A binder for this site on the ImmA/IrrE family metallo-endopeptidase from Weissella paramesenteroides has to cover oily helical side chains while accommodating the polar groups around them. Burying hydrocarbon is generally favorable, but taking a polar group out of water is costly unless it finds a new partner. The structures and outcomes described here are model predictions, and none has been checked by experiment.

Target sequence: MKLPNEVNVSGINYRVSEVNQIEHDDANWGVTIYETHQIQIKKSLDKERKRQIFIHEVLHAVFFESGYKEHDEEMIDRISTTLAGTLKKQGNSLNYLV

Starting binder, a 79-residue minibinder: SRREKFERLLELVAREMARNPSSGNEQAARAVFAILRFLAENFVDLSDEELREFVLRLAELLGLDGELAEEVEEIFRRR

Modelled complex:
């Protein structure tokens, strides 16, 4: 299973990469970098975890580009869990995420 | 039909954003709009049931008024 190389958020292409270590916190599994339009996912995560964290980081970009300056991590977790569950439950193609 | 329902949902949420600027309801509508736009831009194809359930669940999590939820149901009641 592959993550996309980029994702479009409000007309802006965020570059998606898998990295060995998230630069500002070894315990983090993903990060969204708004200044350079990047989403980084920890490479060592298994397939299902990568998908979950990717959706979470995408939502950070979505809310930021929509004018939400402060993001409620708990709300983003709830929304990302709901979206991931919706896609998994119905068996929709993972290709459409990317 | 799913594409048509998707477009009608976007129009509905955009209307809510314009009606109540600076309200808490407007912030929730902006979030729903942003997520729906993201799904459309990235060609995420959900069934009618998946899209309805997701939008209604999202509206609940974000505290949108029941009037919006009823309008969403009406979109899916049409063929």
């Amino acid at each position: 299973m592959k993550l996309p190389n980029e994702v479009n958020v409000s007309g802006i292409n965020y570059r998606v990469s898998e990295v060995n270590q998230i630069e500002h916190d070894d315990a983090n599994w993903g990060v969204t970098i708004y200044e350079t339009h990047q989403i980084q996912i920890k490479k060592s995560l298994d397939k299902e975890r990568k998908r979950q964290i990717f959706i979470h980081e995408v939502l950070h970009a979505v809310f930021f580009e929509s004018g939400y300056k402060e993001h409620d991590e708990e709300m983003i977790d709830r929304i990302s869990t709901t979206l991931a569950g919706t896609l998994k439950k119905q068996g929709n193609s993972l290709n459409y995420l990317v | 039909s799913r594409r048509e329902k998707f477009e009608r949902l976007l129009e509905l949420v955009a209307r809510e954003m314009a009606r109540n600027p600076s309200s808490g309801n407007e912030q929730a509508a902006r979030a729903v709009f942003a997520i729906l736009r993201f799904l459309a831009e990235n060609f995420v194809d959900l069934s009618d049931e998946e899209l309805r359930e997701f939008v209604l669940r999202l509206a609940e999590l974000l505290g949108l008024d029941g009037e919006l939820a009823e309008e969403v149901e009406e979109i899916f009641r049409r063929r």

The binder initially met the target mainly through its second and third helices. On helix 2, A31 and I35 lay against target F63, and F38 against target V7, V9, V58 and V62. On helix 3, F54 and L58 covered target I79, T82 and L83 between them. Each variant was made from, and compared with, the best design so far, called the template.

The A34F edit was predicted to be probably harmful. The alanine had only grazed target V62 and S66, and with phenylalanine the binder could not be placed reliably. A large, rigid ring may not fit there.

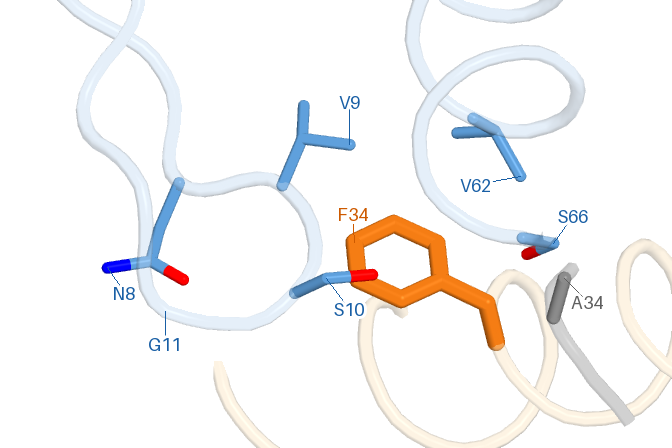
A34F is overlaid on the template's pose near target S10, V62 and S66, with the old side chain gray, the new one orange and target residues blue. In every panel, a dashed line is a polar contact in that particular model; the text follows the consensus of the predictions, so the two can differ.

With Q27E/N42L/E50L, computed binding stayed about level. Position 42 exchanged a hydrogen bond to the target's N8 backbone for nonpolar contact with its L97. L50 lay along target K89 and Q90, while E27 remained peripheral. Gains and losses may have cancelled, and the template was kept.

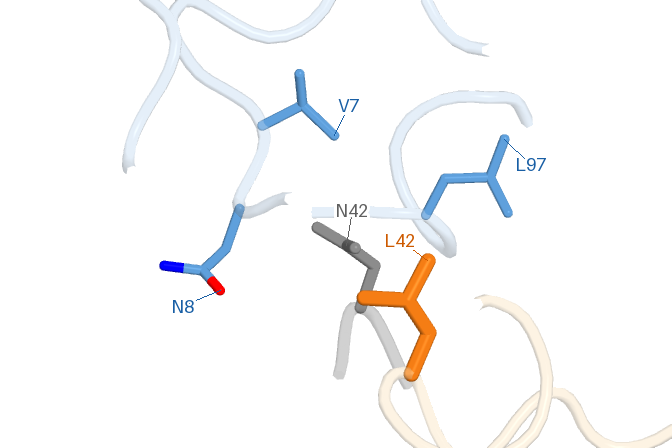
N42L is shown with target V7, N8 and L97.

The modelled interface deteriorated with F38Y/N42Y/E53R/L58F, which yielded no dependable pose. The edits put a hydroxyl into the nonpolar surroundings of F38, removed the amide that bonded to target N8, and enlarged the side chain against target I79. Any of these could have contributed.

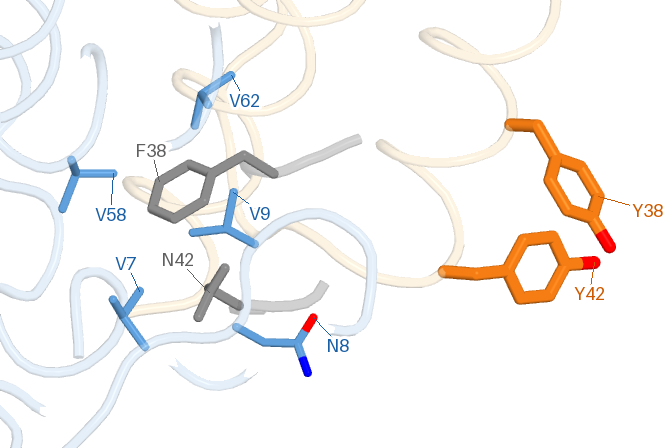
F38Y and N42Y are overlaid on the template's pose beside target V7, N8, V9, V58 and V62.

I35D/E50T/E53K sent computed binding down, again leaving the binder's placement uncertain. I35 had nestled among target L59, F63 and I79, none of which can compensate a buried carboxylate. That makes the aspartate the likeliest cause, although it was not tried alone.

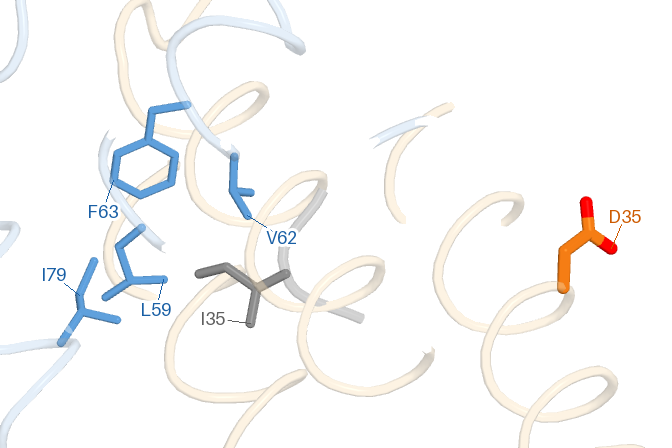
I35D is overlaid on the template's pose among target L59, V62, F63 and I79.

With A31V/L39V/E41H/E50K, the modelled interface improved, and this variant became the template. Where alanine had met only target F63, V31 also reached V62 and Y68, plausibly filling spare room. K50 lay against target K89 and Q90, while V39 and H41 made little contact. The pose shifted: binder Q27 gained a hydrogen bond to the target's G67 backbone, and the bonds from positions 41 and 42 to target S10 and N8 disappeared. No single edit can take the credit.

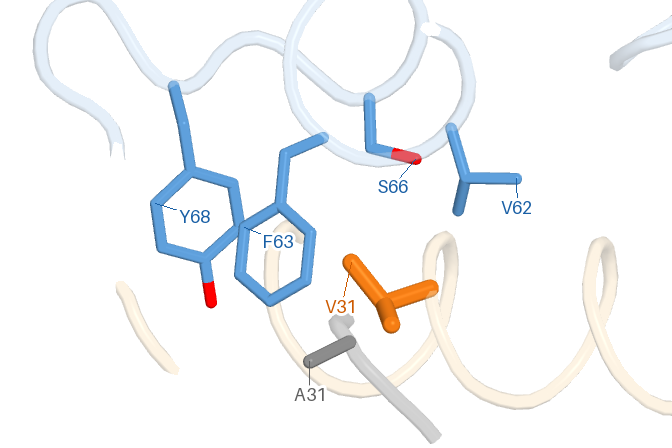
A31V is shown with target V62, F63, S66 and Y68.

L62R was predicted to be severely harmful. The leucine had only brushed target F63, Y68 and I79, so lost contact hardly explains why no credible pose remained. Perhaps a long, charged side chain could not be accommodated beside this oily patch.

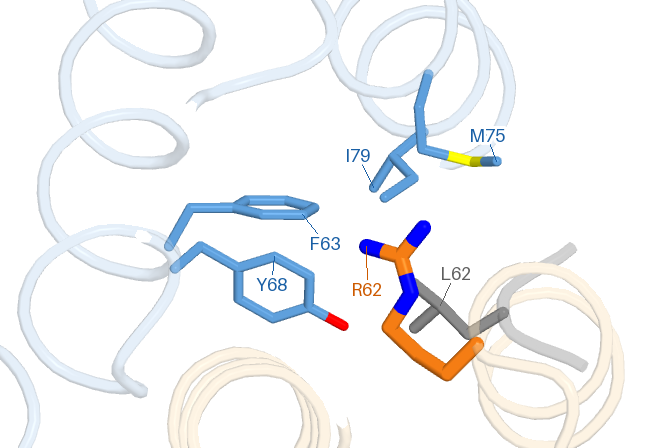
L62R is overlaid on the template's pose near target F63, Y68, M75 and I79.

K50Q left computed binding essentially unchanged. The lysine had rested on target K89 and Q90, whereas glutamine hydrogen-bonded to Q90 and the T86 backbone. Such bonds may merely replace those made with water, and the edit was not retained.

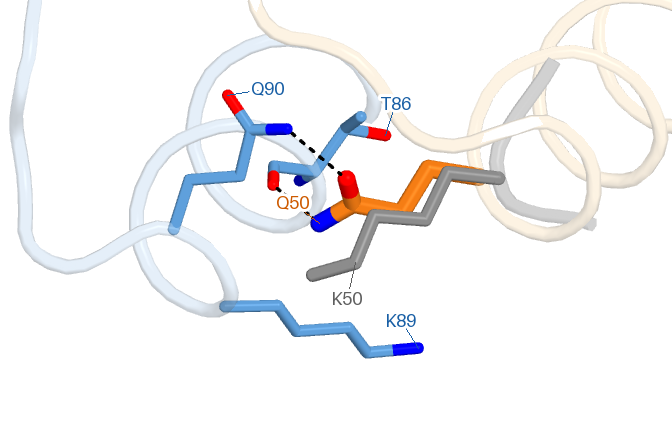
K50Q is shown with target T86, K89 and Q90.

Computed binding went up with N42H/L46I/R57L, and all three edits were carried forward. N42 had made only glancing contact in the shifted pose, but the histidine ring settled against target P4 and L97. Positions 46 and 57 kept their respective target partners, T86 and T82, while binder V39, F54 and L62 gained contact with target L83, I79 and F63, respectively. Closer nonpolar fit may have outweighed contacts lost by binder R30 and L61.

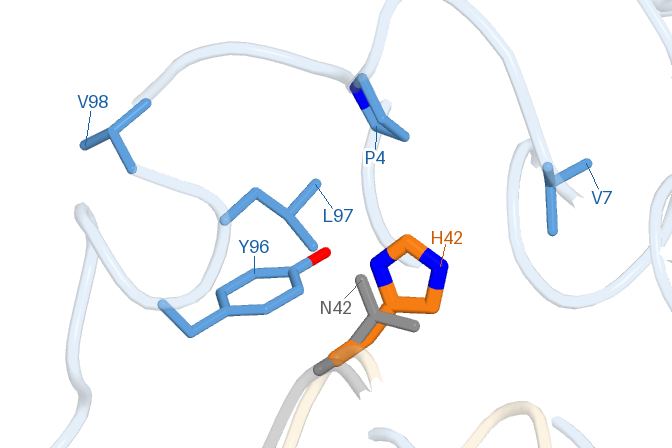
N42H is shown with target P4, V7, Y96, L97 and V98.

L61E was predicted to be helpful and joined the template. The leucine had sat just off target M75, R78 and I79. Glutamate lay against M75 and R78 and formed a salt bridge with the arginine. Because this edit came alone, the gain belongs to it, most likely through that pairing of opposite charges.

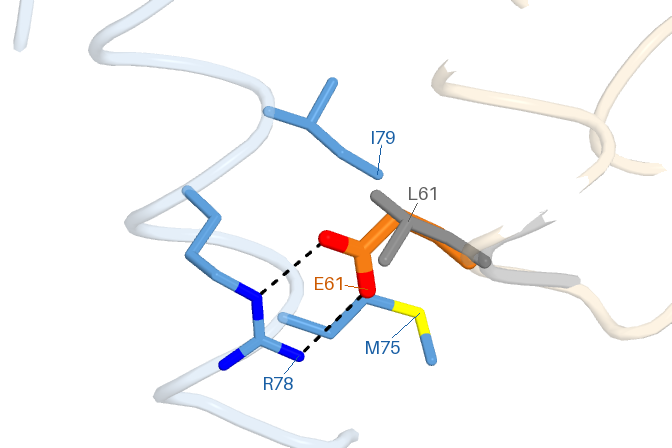
L61E is shown with target M75, R78 and I79.

Q27R/A34E/L57F improved the modelled interface and became the template. R27 preserved the glutamine's contacts with the target's G67 backbone and Y68. E34 kept contact with target V62 and hydrogen-bonded to the S10 backbone, suggesting that a flexible, polar-tipped chain suited the place where phenylalanine had fared poorly. F57 spread from target T82 onto R78 and I79, and binder R37 gained a hydrogen bond to target N8. The edits' separate contributions are unknown.

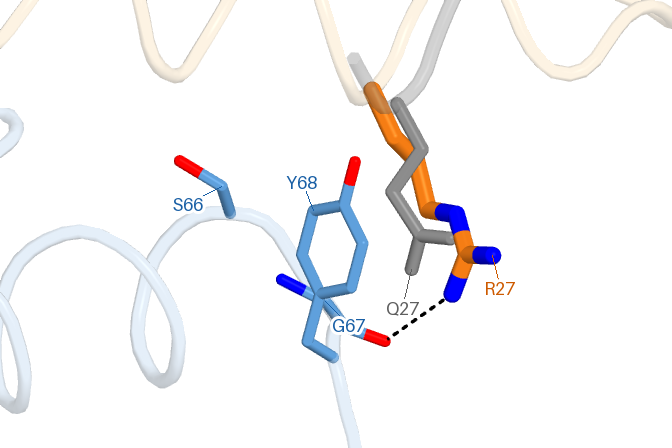
Q27R is shown with target S66, G67 and Y68.

R30K was predicted to be harmless but offered no advantage, so arginine stayed. Lysine kept the positive charge and the contact with target S66, and its added hydrogen bond to target S10 made no evident difference.

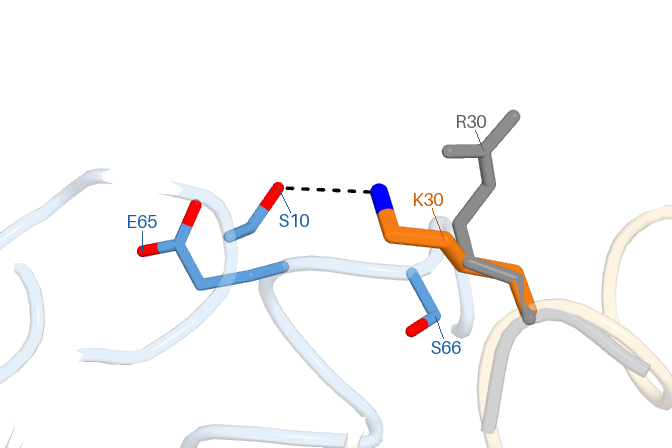
R30K is shown with target S10, E65 and S66.

Computed binding went down with A28F/F43V. F28 kept the backbone hydrogen bond to target Y68 and added contact with that residue. However, the loop residue F43 had spanned target I55, L87 and L97, and valine reached only L87. Underfilling this hydrophobic pocket is the more plausible explanation, though neither edit was isolated.

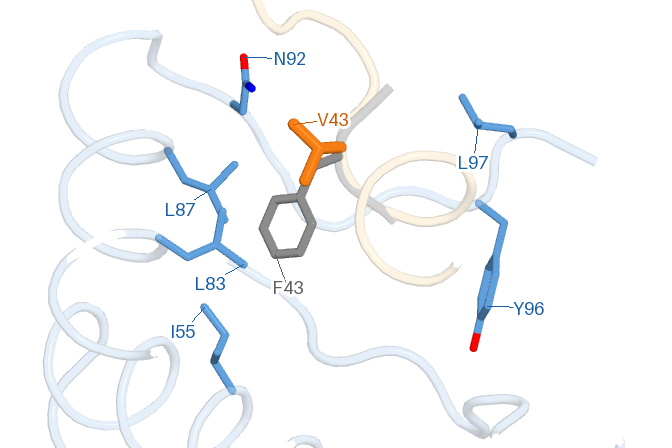
F43V is shown with target I55, L83, L87, N92, Y96 and L97.

The modelled interface deteriorated sharply with V31W/R37T/F54Q/F57Q, and no trustworthy pose emerged. Tryptophan may have overfilled the space beside target V62, F63 and Y68, while threonine removed the arginine that bonded to target N8. The glutamines replaced rings covering target I79 and T82 with polar amides. Blame cannot be divided among these changes.

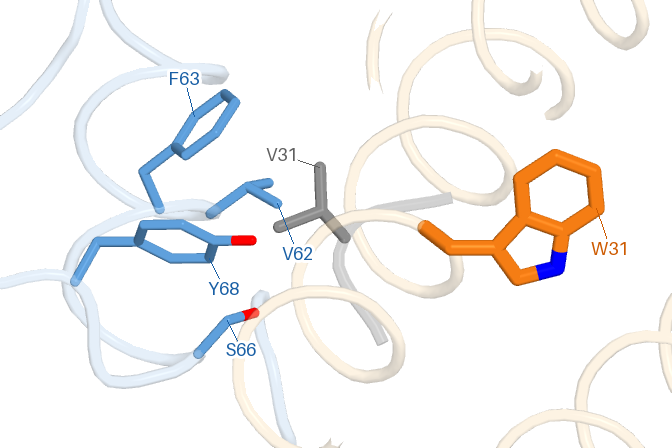
V31W is overlaid on the template's pose beside target V62, F63, S66 and Y68.

For I35M/K50D, computed binding went up, and both edits were adopted. I35 had by then been resting on target L59, and the longer, flexible methionine reached V62 too. D50 kept the lysine's contact with target T86 and hydrogen-bonded to Q90, as did binder S47, though a few nonpolar contacts elsewhere were lost. Since glutamine at position 50 had also bonded to Q90 without benefit, that bond alone may not explain the gain.

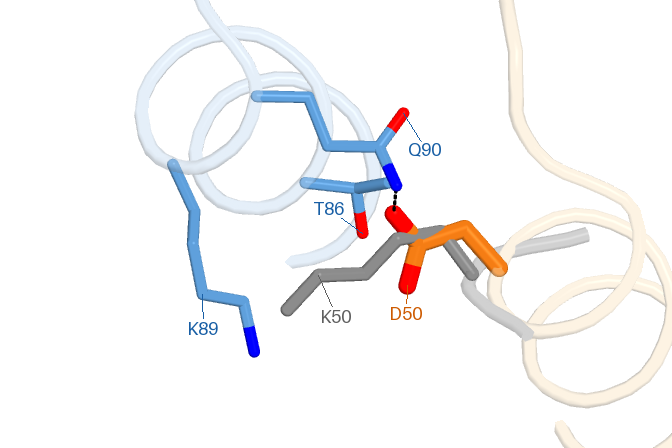
K50D is shown with target T86, K89 and Q90.

K5I left the modelled interface much as it was and was not kept. Neither lysine nor isoleucine at this helix 1 position made lasting contact with the target.

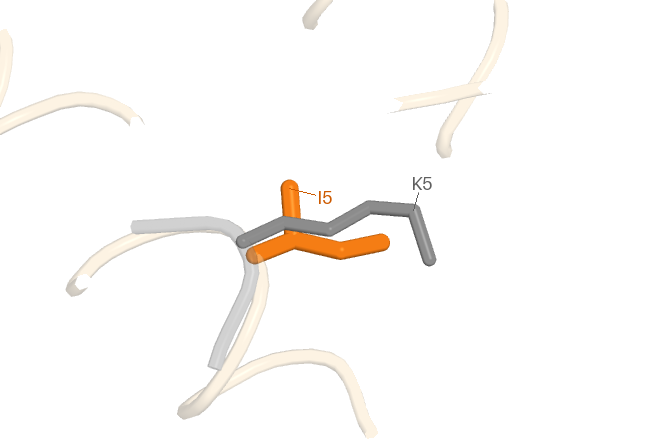
K5I is shown, with no target residue near enough to draw.

With R37K, computed binding held roughly steady, and the template stood. Lysine lost the hydrogen bond to target N8 and only skimmed target S10. Binder S47 and D50 also loosened from target Q90, while binder D45 and I46 gained contact with target S93 and T86. The bond to N8 therefore seemed dispensable.

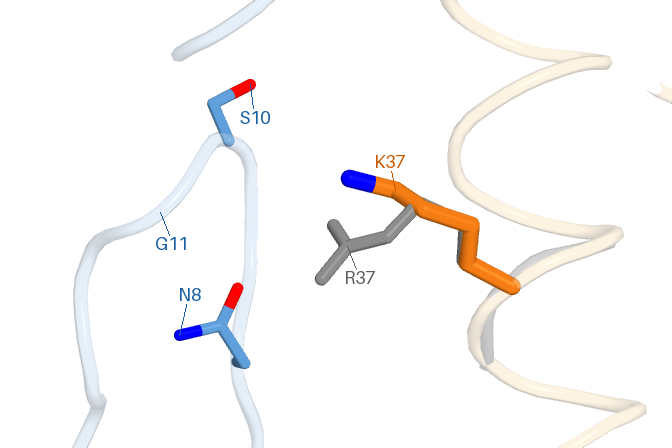
R37K is shown with target N8, S10 and G11.

The best design overall was the template produced by I35M/K50D. It had a confidently modelled interface, and its computed binding was far better than at the start. Its accumulated edits were Q27R/A31V/A34E/I35M/L39V/E41H/N42H/L46I/E50D/R57F/L61E.

Final binder: SRREKFERLLELVAREMARNPSSGNERAARVVFEMLRFVAHHFVDISDEDLREFVLFLAEELGLDGELAEEVEEIFRRR

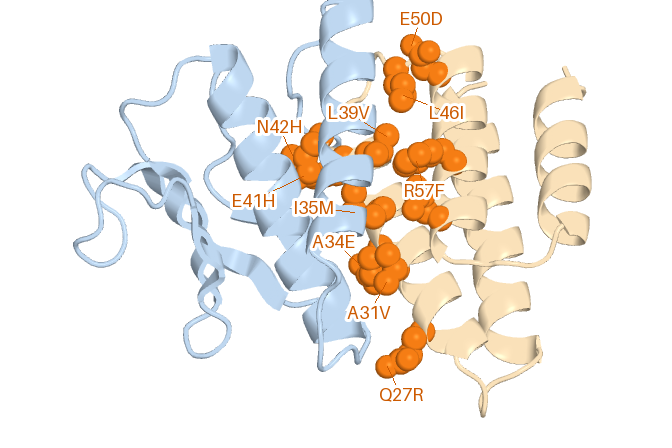
The final complex is shown with the target pale blue, the binder pale orange and side chains that differ from the start as orange spheres.

For this target, the predictions favor a nonpolar center with well-fitted side chains. On the binder, that means a modest residue such as valine at 31 against target V62, F63 and Y68, and a hydrophobic chain such as methionine at 35 against target L59 and V62. Phenylalanines at 38 and 43 suit the patch around target I55, those at 54 and 57 cover target I79, and leucine at 62 suits target F63.

Around that center, the predictions favor polar groups with suitable partners, most clearly glutamate at 61 opposite target R78. Glutamate at 34 by the target's S10 backbone, aspartate at 50 by its Q90, and histidines at 41 and 42, whose backbones bonded to its L97 and N95, all arrived in favorable combinations. Positions 30 and 37 accepted either arginine or lysine.

The predictions argue most firmly against arginine at 62, and probably against a bulky ring at 34. From combined edits, they also caution against charge at 35, tryptophan at 31, a small residue at 43, and added polarity at 38, 54 or 57.